# Nanobody substitutions against a bacterial transcriptional regulator

The target was a bacterial protein sequence annotated as "Transcriptional regulatory protein, C terminal".

Target sequence: MQGNPVELTPTEYKLLELFLTHPGQVLSRLQLIEKVQGYAFEGYERTVDSHIKNLRKKLGDSYGEPRYIKTVYGVGYKLAGDSCG

Starting nanobody, numbered sequentially along the chain: QVQLVESGGGLVQAGGSLRLSCAASGSISSILAMGWYRQAPGKQRELVATIFVSGGTIYADSVKGRFTISRDNAKNTVYLQMNSLKPEDTAVYYCRHLDIEDLILVSYWGQGTQVTVSS

Here is the predicted structure of the unmutated complex.
């Protein structure tokens, strides 16, 4: 069967990698900025939100529940699911 | 190229059980997630369950406690155990395989297997 390819930006790929290597962990916006850009930039937290939005869309995560990437309001983002049972 | 073959669908009475299987073959790259979606007539396809490469699972609220997703990595096969089936579960069930190679995210879909739950 044919696949449905979607290209990720380097930033989106790094975010996905971070979530997959930190299952169950909530990563703050600042932690995400630091890890994907090398340095935290004050005032650019919305940039992470935009990358997450785009990544969610590319994962097919833009519609309803359940979601692959979960927003933890007031804290940050995490990979959805229960990796510890 | 990845090919997905679903099996295990059929006709079952309400309260019954079915186990769906999805075997993946071909040039399998780095797997991110495997899962099941379903589509009833006149409805949009919806996520039923996903199992991530890390082992984490997610379920739609409507199937929590009744359905269990699992995988056999040696056979590149994902399973959906469906218990306590309801007429509302009637749909075509599709296997999804989400892979990545380099920066290219690829979704593969099976051809679907019909599940019909009679009251």
């Amino acid at each position: 069967m044919q696949g449905n390819p979607v290209e990720l930006t380097p930033t989106e790929y790094k975010l996905l990698e971070l979530f997959l290597t930190h299952p169950g962990q909530v990563l703050s916006r600042l932690q995400l900025i630091e890890k994907v850009q090398g340095y935290a930039f004050e005032g650019y937290e919305r940039t992470v939100d935009s990358h997450i939005k785009n990544l969610r869309k590319k994962l097919g995560d833009s519609y309803g529940e359940p979601r692959y990437i979960k927003t933890v309001y007031g804290v940050g983002y995490k990979l959805a699911g229960d990796s510890c049972g | 190229q990845v090919q997905l073959v679903e099996s295990g669908g059929g006709l079952v009475q309400a309260g019954g059980s079915l186990r769906l299987s999805c075997a993946a073959s071909g040039s399998i790259s780095s797997i991110l997630a495997m899962g099941w979606y379903r589509q009833a007539p006149g409805k949009q396809r919806e996520l039923v369950a996903t199992i991530f490469v890390s082992g984490g699972t997610i379920y739609a609220d409507s199937v929590k406690g009744r359905f269990t997703i699992s995988r056999d990595n040696a056979k590149n096969t994902v399973y959906l155990q469906m218990n306590s089936l309801k007429p509302e579960d009637t749909a075509v069930y599709y296997c999804r395989h989400l892979d990545i190679e380099d920066l290219i995210l690829v979704s593969y879909w099976g051809q679907g297997t019909q599940v019909t739950v009679s009251s």

Nothing was measured: all structures and effects on binding are model predictions.

## The CDR3 strand and CDR2

Following Y59M and I104R, the complex showed essentially unchanged predicted binding relative to the parent, the best design so far. In CDR3, R104 kept the isoleucine's contacts with target P5 and E7 and added a salt bridge to E7. In CDR2, M59 lost the tyrosine's faint contact with target P66. The new charge pair brought no net gain, and neither substitution was kept.

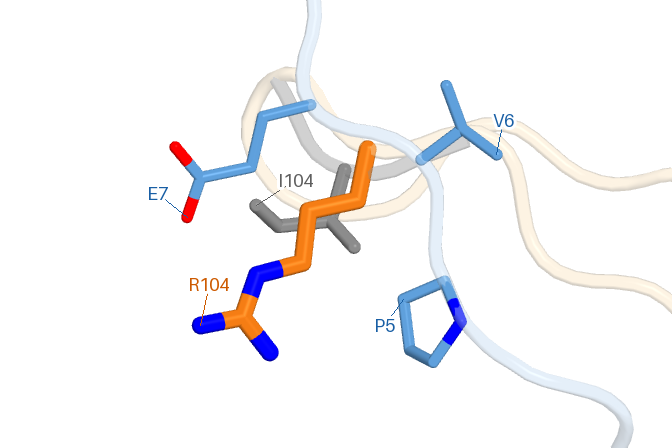
I104R beside target P5, V6 and E7, with the old side chain gray, the new one orange and target residues blue. The close-ups each come from a single predicted structure, whose polar contacts are dashed; the text goes by what most predictions agree on, which may be fewer bonds.

With the parent as the baseline, F52V and V106P sharply lowered predicted affinity, leaving no reliable binding pose. Binder F52 had rested against target Y68 and L79, and V106 against target G3 and P5. Position 106 lay between residues that hydrogen-bonded to the target's backbone, so proline may have distorted this strand pairing, although this step alone could not assign the loss.

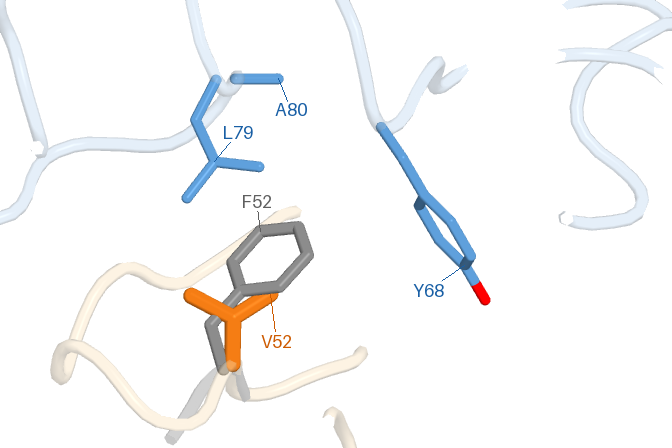
F52V laid onto the parent's pose, near target Y68, L79 and A80.

With F52V and L103Y, the binder was predicted to grip about as well as the parent, which stayed in place. V52 still reached target Y68 but not L79, and binder Y37 lost its hydrogen bond to Y68. In CDR3, Y103 preserved the leucine's backbone bond to target L8 and its contacts with P10 and Y13. Tolerance of V52 here pointed to proline as the likelier problem in the previous step.

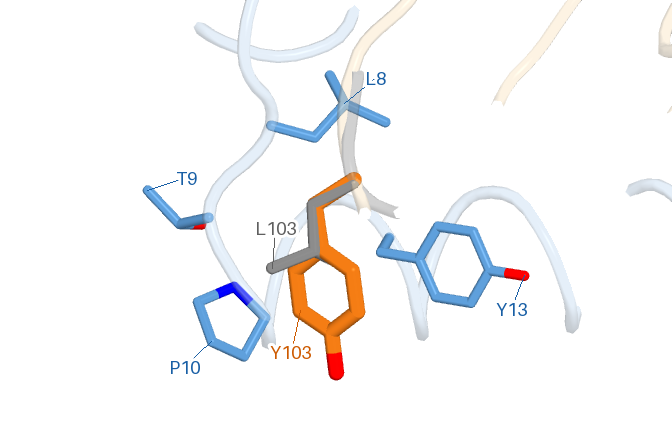
L103Y beside target L8, T9, P10 and Y13.

Following I104V and V106A, modelled binding was about the same, and neither was retained. V104 touched target P5 but no longer E7, while A106 only grazed N4 and P5. Binder Y37 and W109 gained contacts with target Y63 and M1, respectively. Tolerance of smaller side chains suggested that this stretch relied mainly on its backbone.

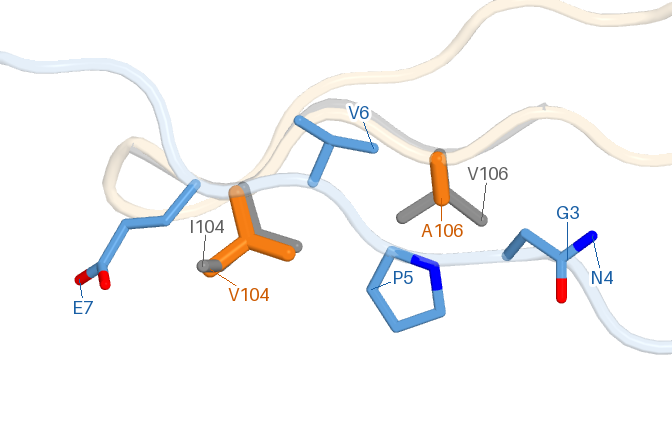
I104V and V106A along target G3, N4, P5, V6 and E7.

## The edge of CDR2 and the helical face

S54R left predicted affinity near the parent's level and was not adopted. This CDR2 residue exchanged a contact with target P23 for a salt bridge to E17, while binder F52 gained a contact with target L20. The cost of stripping water from the charges may have offset their attraction.

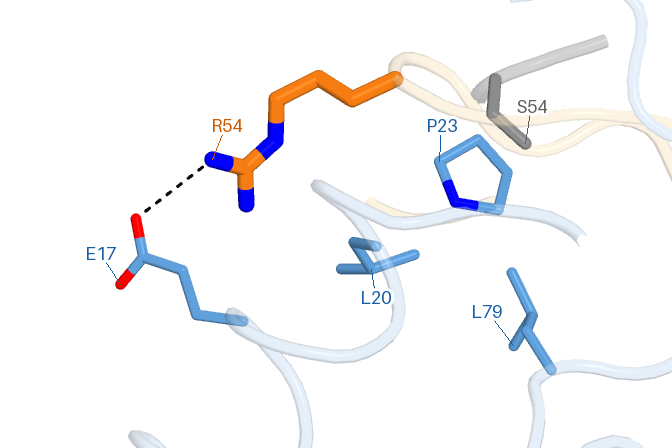
S54R near target E17, L20, P23 and L79.

With L103F alone, the binder's computed grip was again much the same, and the parent stood. Phenylalanine reproduced the backbone bond to target L8 and lay against the helical residues P10 and Y13. The ring was accommodated but found no new partner.

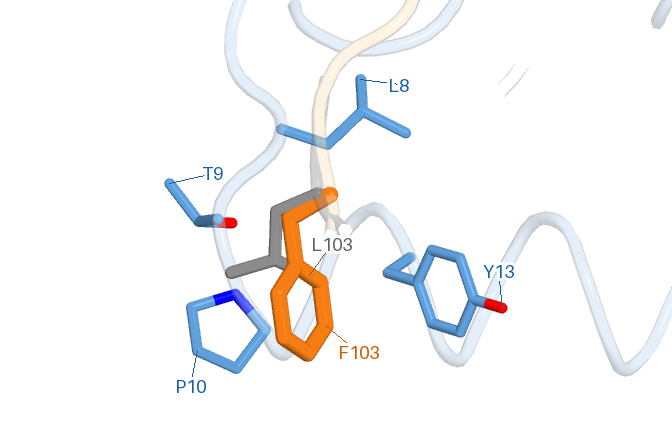
L103F beside target L8, T9, P10 and Y13.

Following T57R and L103W, predicted binding remained about level, so the parent was kept. In CDR2, R57 retained the threonine's backbone bond to target D82 and added side-chain contact and a salt bridge with it. W103 made the same contacts as leucine. Position 103 thus appeared open enough for large rings, without rewarding them.

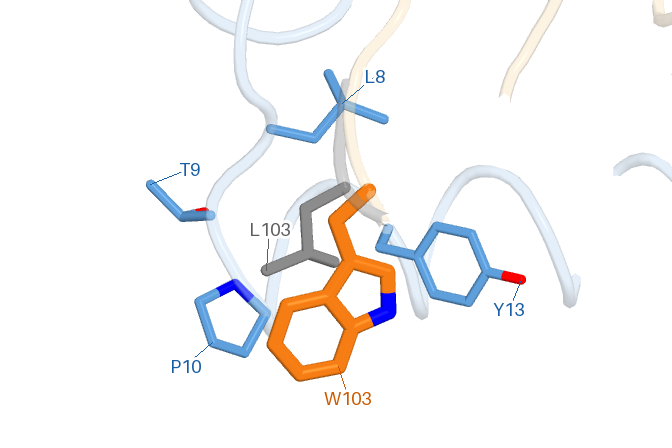
L103W beside target L8, T9, P10 and Y13.

## Along CDR3 and across to position 52

Against the parent, I104L and S107K greatly reduced predicted affinity, and no dependable pose emerged. Binder I104 had covered target P5 and E7, and S107 had made a backbone bond to target N4. Because position 104 had accepted arginine and valine, the long, charged lysine was the stronger suspect, though it was never tested alone.

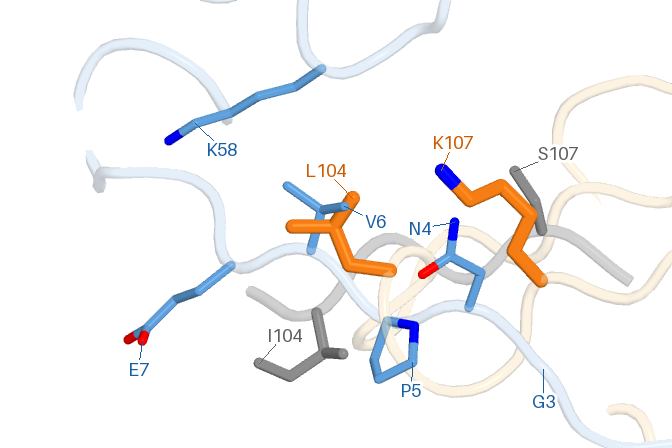
I104L and S107K laid onto the parent's pose, near target G3, N4, P5, V6, E7 and K58.

With I100Q and Y108L, both in CDR3, the binder was expected to hold the target about as well as before, and the parent remained. Q100 stayed against target Y13, L108 kept target G3 but lost Q2, and binder L103 slipped off target P10. These contacts seemed to tolerate considerable variation.

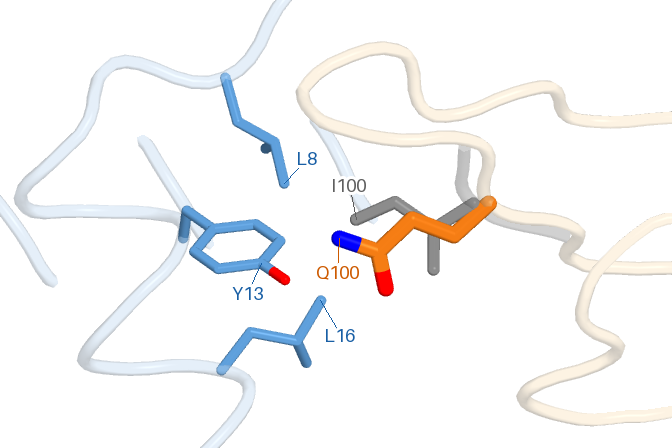
I100Q near target L8, Y13 and L16.

Following F52K and L103F, the complex showed severely impaired predicted binding and no credible pose. Since L103F alone had been neutral, the loss pointed to K52. Replacing the ring that lay against target Y68 and L79 would put a charge on a largely nonpolar surface, plausibly a greater cost than shrinking it to valine.

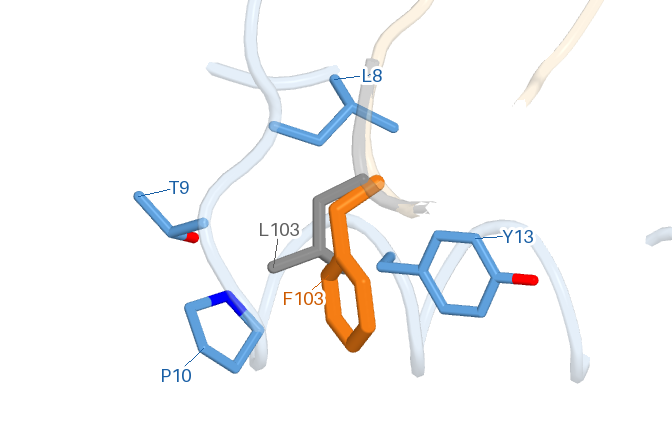
L103F beside target L8, T9, P10 and Y13.

## CDR1 and the backbone pairing

With the parent as the baseline, L32I raised predicted affinity, and this variant became the new parent. The CDR1 leucine had only brushed target L16 and L20, whereas isoleucine settled against L20. Binder L98 also gained a contact with target Y68. As the two side chains are isomers, the benefit probably came from a better fit to the nonpolar helical surface.

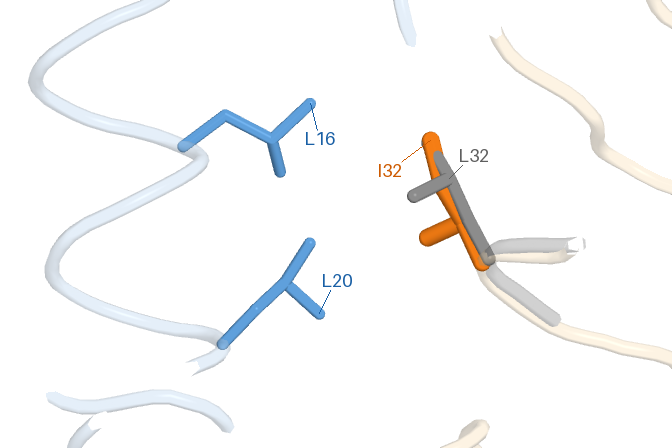
L32I near target L16 and L20.

With V106T and S107T, the binder was predicted to grip better still, and both were carried forward. T106 kept the valine's contacts with target G3 and P5 and added N4, while T107 preserved the backbone bond to N4. Threonine is β-branched and favors extended strands, which may have steadied the pairing, but the individual contributions were not separated.

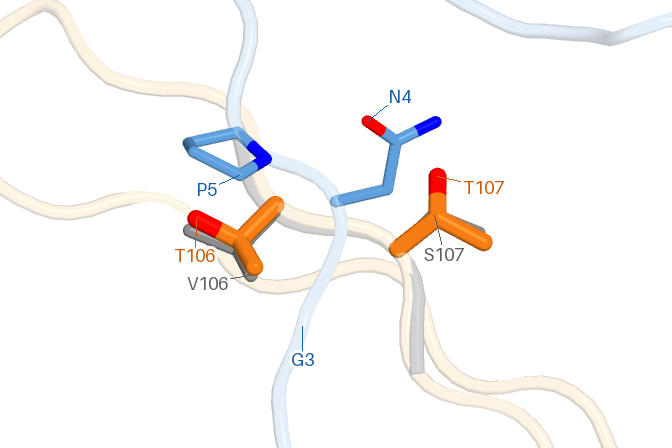
V106T and S107T along target G3, N4 and P5.

Following I58Y and L105Y, modelled binding deteriorated greatly, with no trustworthy pose, and both were discarded. In CDR2, I58 had nestled among target P66, Y68 and A80. In CDR3, L105 had bonded to the backbone of target V6 and fitted against target L8, K58 and L59. Either site might have been too confined for tyrosine.

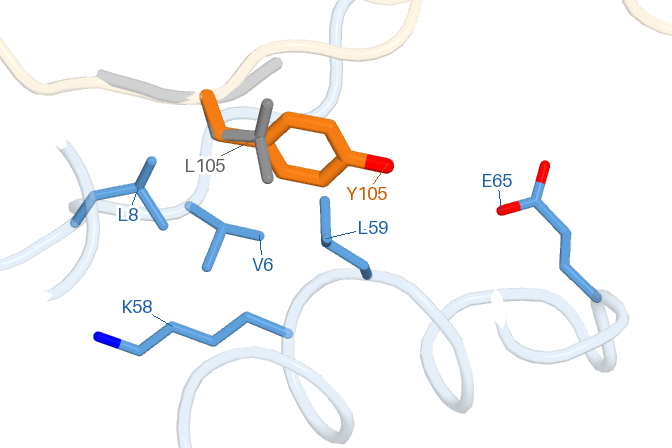
L105Y near target V6, L8, K58, L59 and E65.

## Around target Y13 and Y68

Relative to the parent, I100L and D102G increased predicted affinity, and both were kept. L100 lay against target Y13 as isoleucine had, and G102, like the aspartate, scarcely reached that ring. Framework residue L47 of the binder gained a contact with target Y68. The contacts did little to explain the improvement, although glycine may have eased the turn in CDR3.

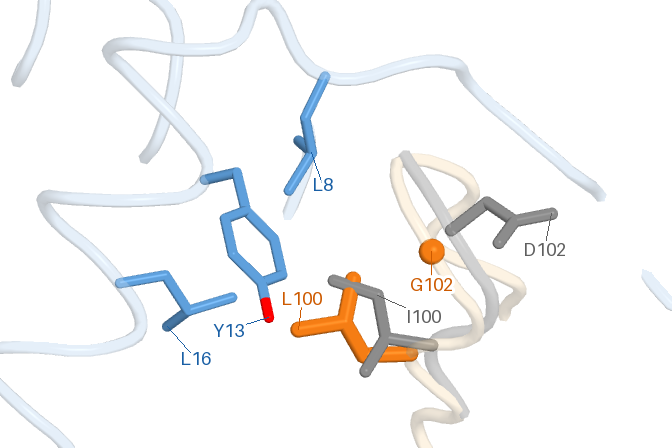
I100L and D102G near target L8, Y13 and L16.

With I58R and L100F, the binder's predicted grip was far weaker, and the parent was retained. R58 gave up the isoleucine's contacts and brought its positive charge close to target R67, while binder Y37, L47 and T50 all lost their interactions with target Y68. F100 reached target L8 as well as Y13, and binder F52 gained target A80. Repulsion and disruption around Y68 offered the likeliest explanation, though F100 could not be excluded.

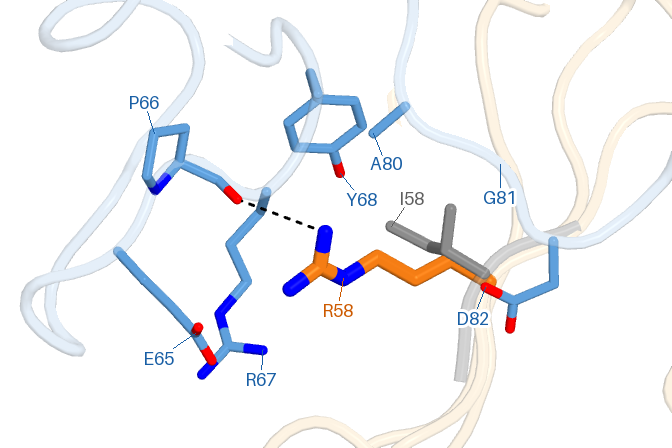
I58R near target E65, P66, R67, Y68, A80, G81 and D82.

Following I58L, predicted binding was about the same, and isoleucine stayed. Leucine maintained the contacts with target P66, Y68 and A80, although binder I104 lost contact with target P5. This tolerance was consistent with a site suited to a medium-sized aliphatic side chain.

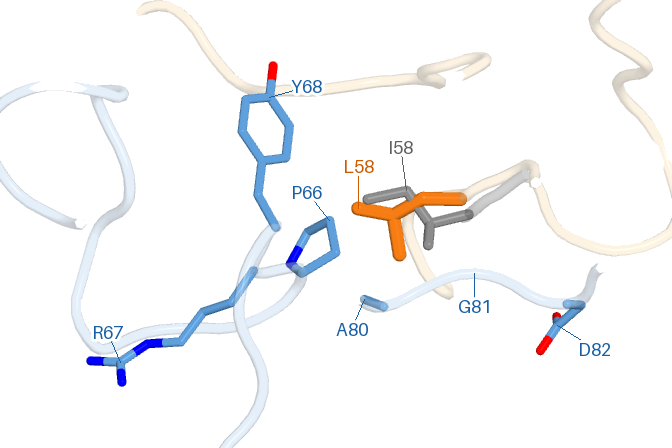
I58L near target P66, R67, Y68, A80, G81 and D82.

## The final complex

The best design carried L32I, I100L, D102G, V106T and S107T. Its predicted binding was far better than that of the starting nanobody, with moderate confidence in the modelled interface.

Final sequence: QVQLVESGGGLVQAGGSLRLSCAASGSISSIIAMGWYRQAPGKQRELVATIFVSGGTIYADSVKGRFTISRDNAKNTVYLQMNSLKPEDTAVYYCRHLDLEGLILTTYWGQGTQVTVSS

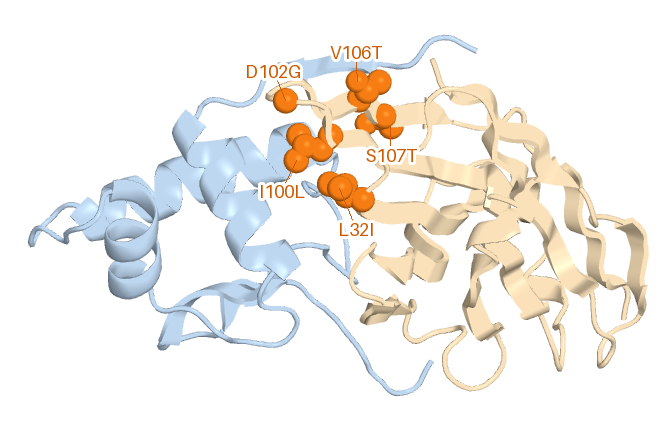
The final complex, with the target pale blue, the binder pale orange and side chains that differ from the start as orange spheres.

## What this target wants from a binder

The predictions favored an extended CDR3 in which binder positions 103, 105 and 107 bonded to the backbones of target L8, V6 and N4. Leucine at 105 filled the space by target L8, K58 and L59, and threonines at 106 and 107 were favored as a pair. Positions 103 and 104 accepted varied side chains without clear gain.

The other main anchor was target Y68. It was hydrogen-bonded by binder Y37, T50 and R96 and surrounded by L47, F52, I58 and L98. Here the predictions favored a nonpolar residue at 52 and isoleucine or leucine at 58. On the helical face, they favored binder I32 against target L20, and L100 together with G102 near target Y13.

The predictions argued against positive charge at binder positions 52 and 58, proline at 106, lysine at 107, and tyrosines at 58 and 105 together, although each of these warnings came from paired substitutions. Variants with added salt bridges to target E7, E17 or D82 showed no computed advantage. The predicted gains came instead from modest changes in side-chain shape and, possibly, backbone preference.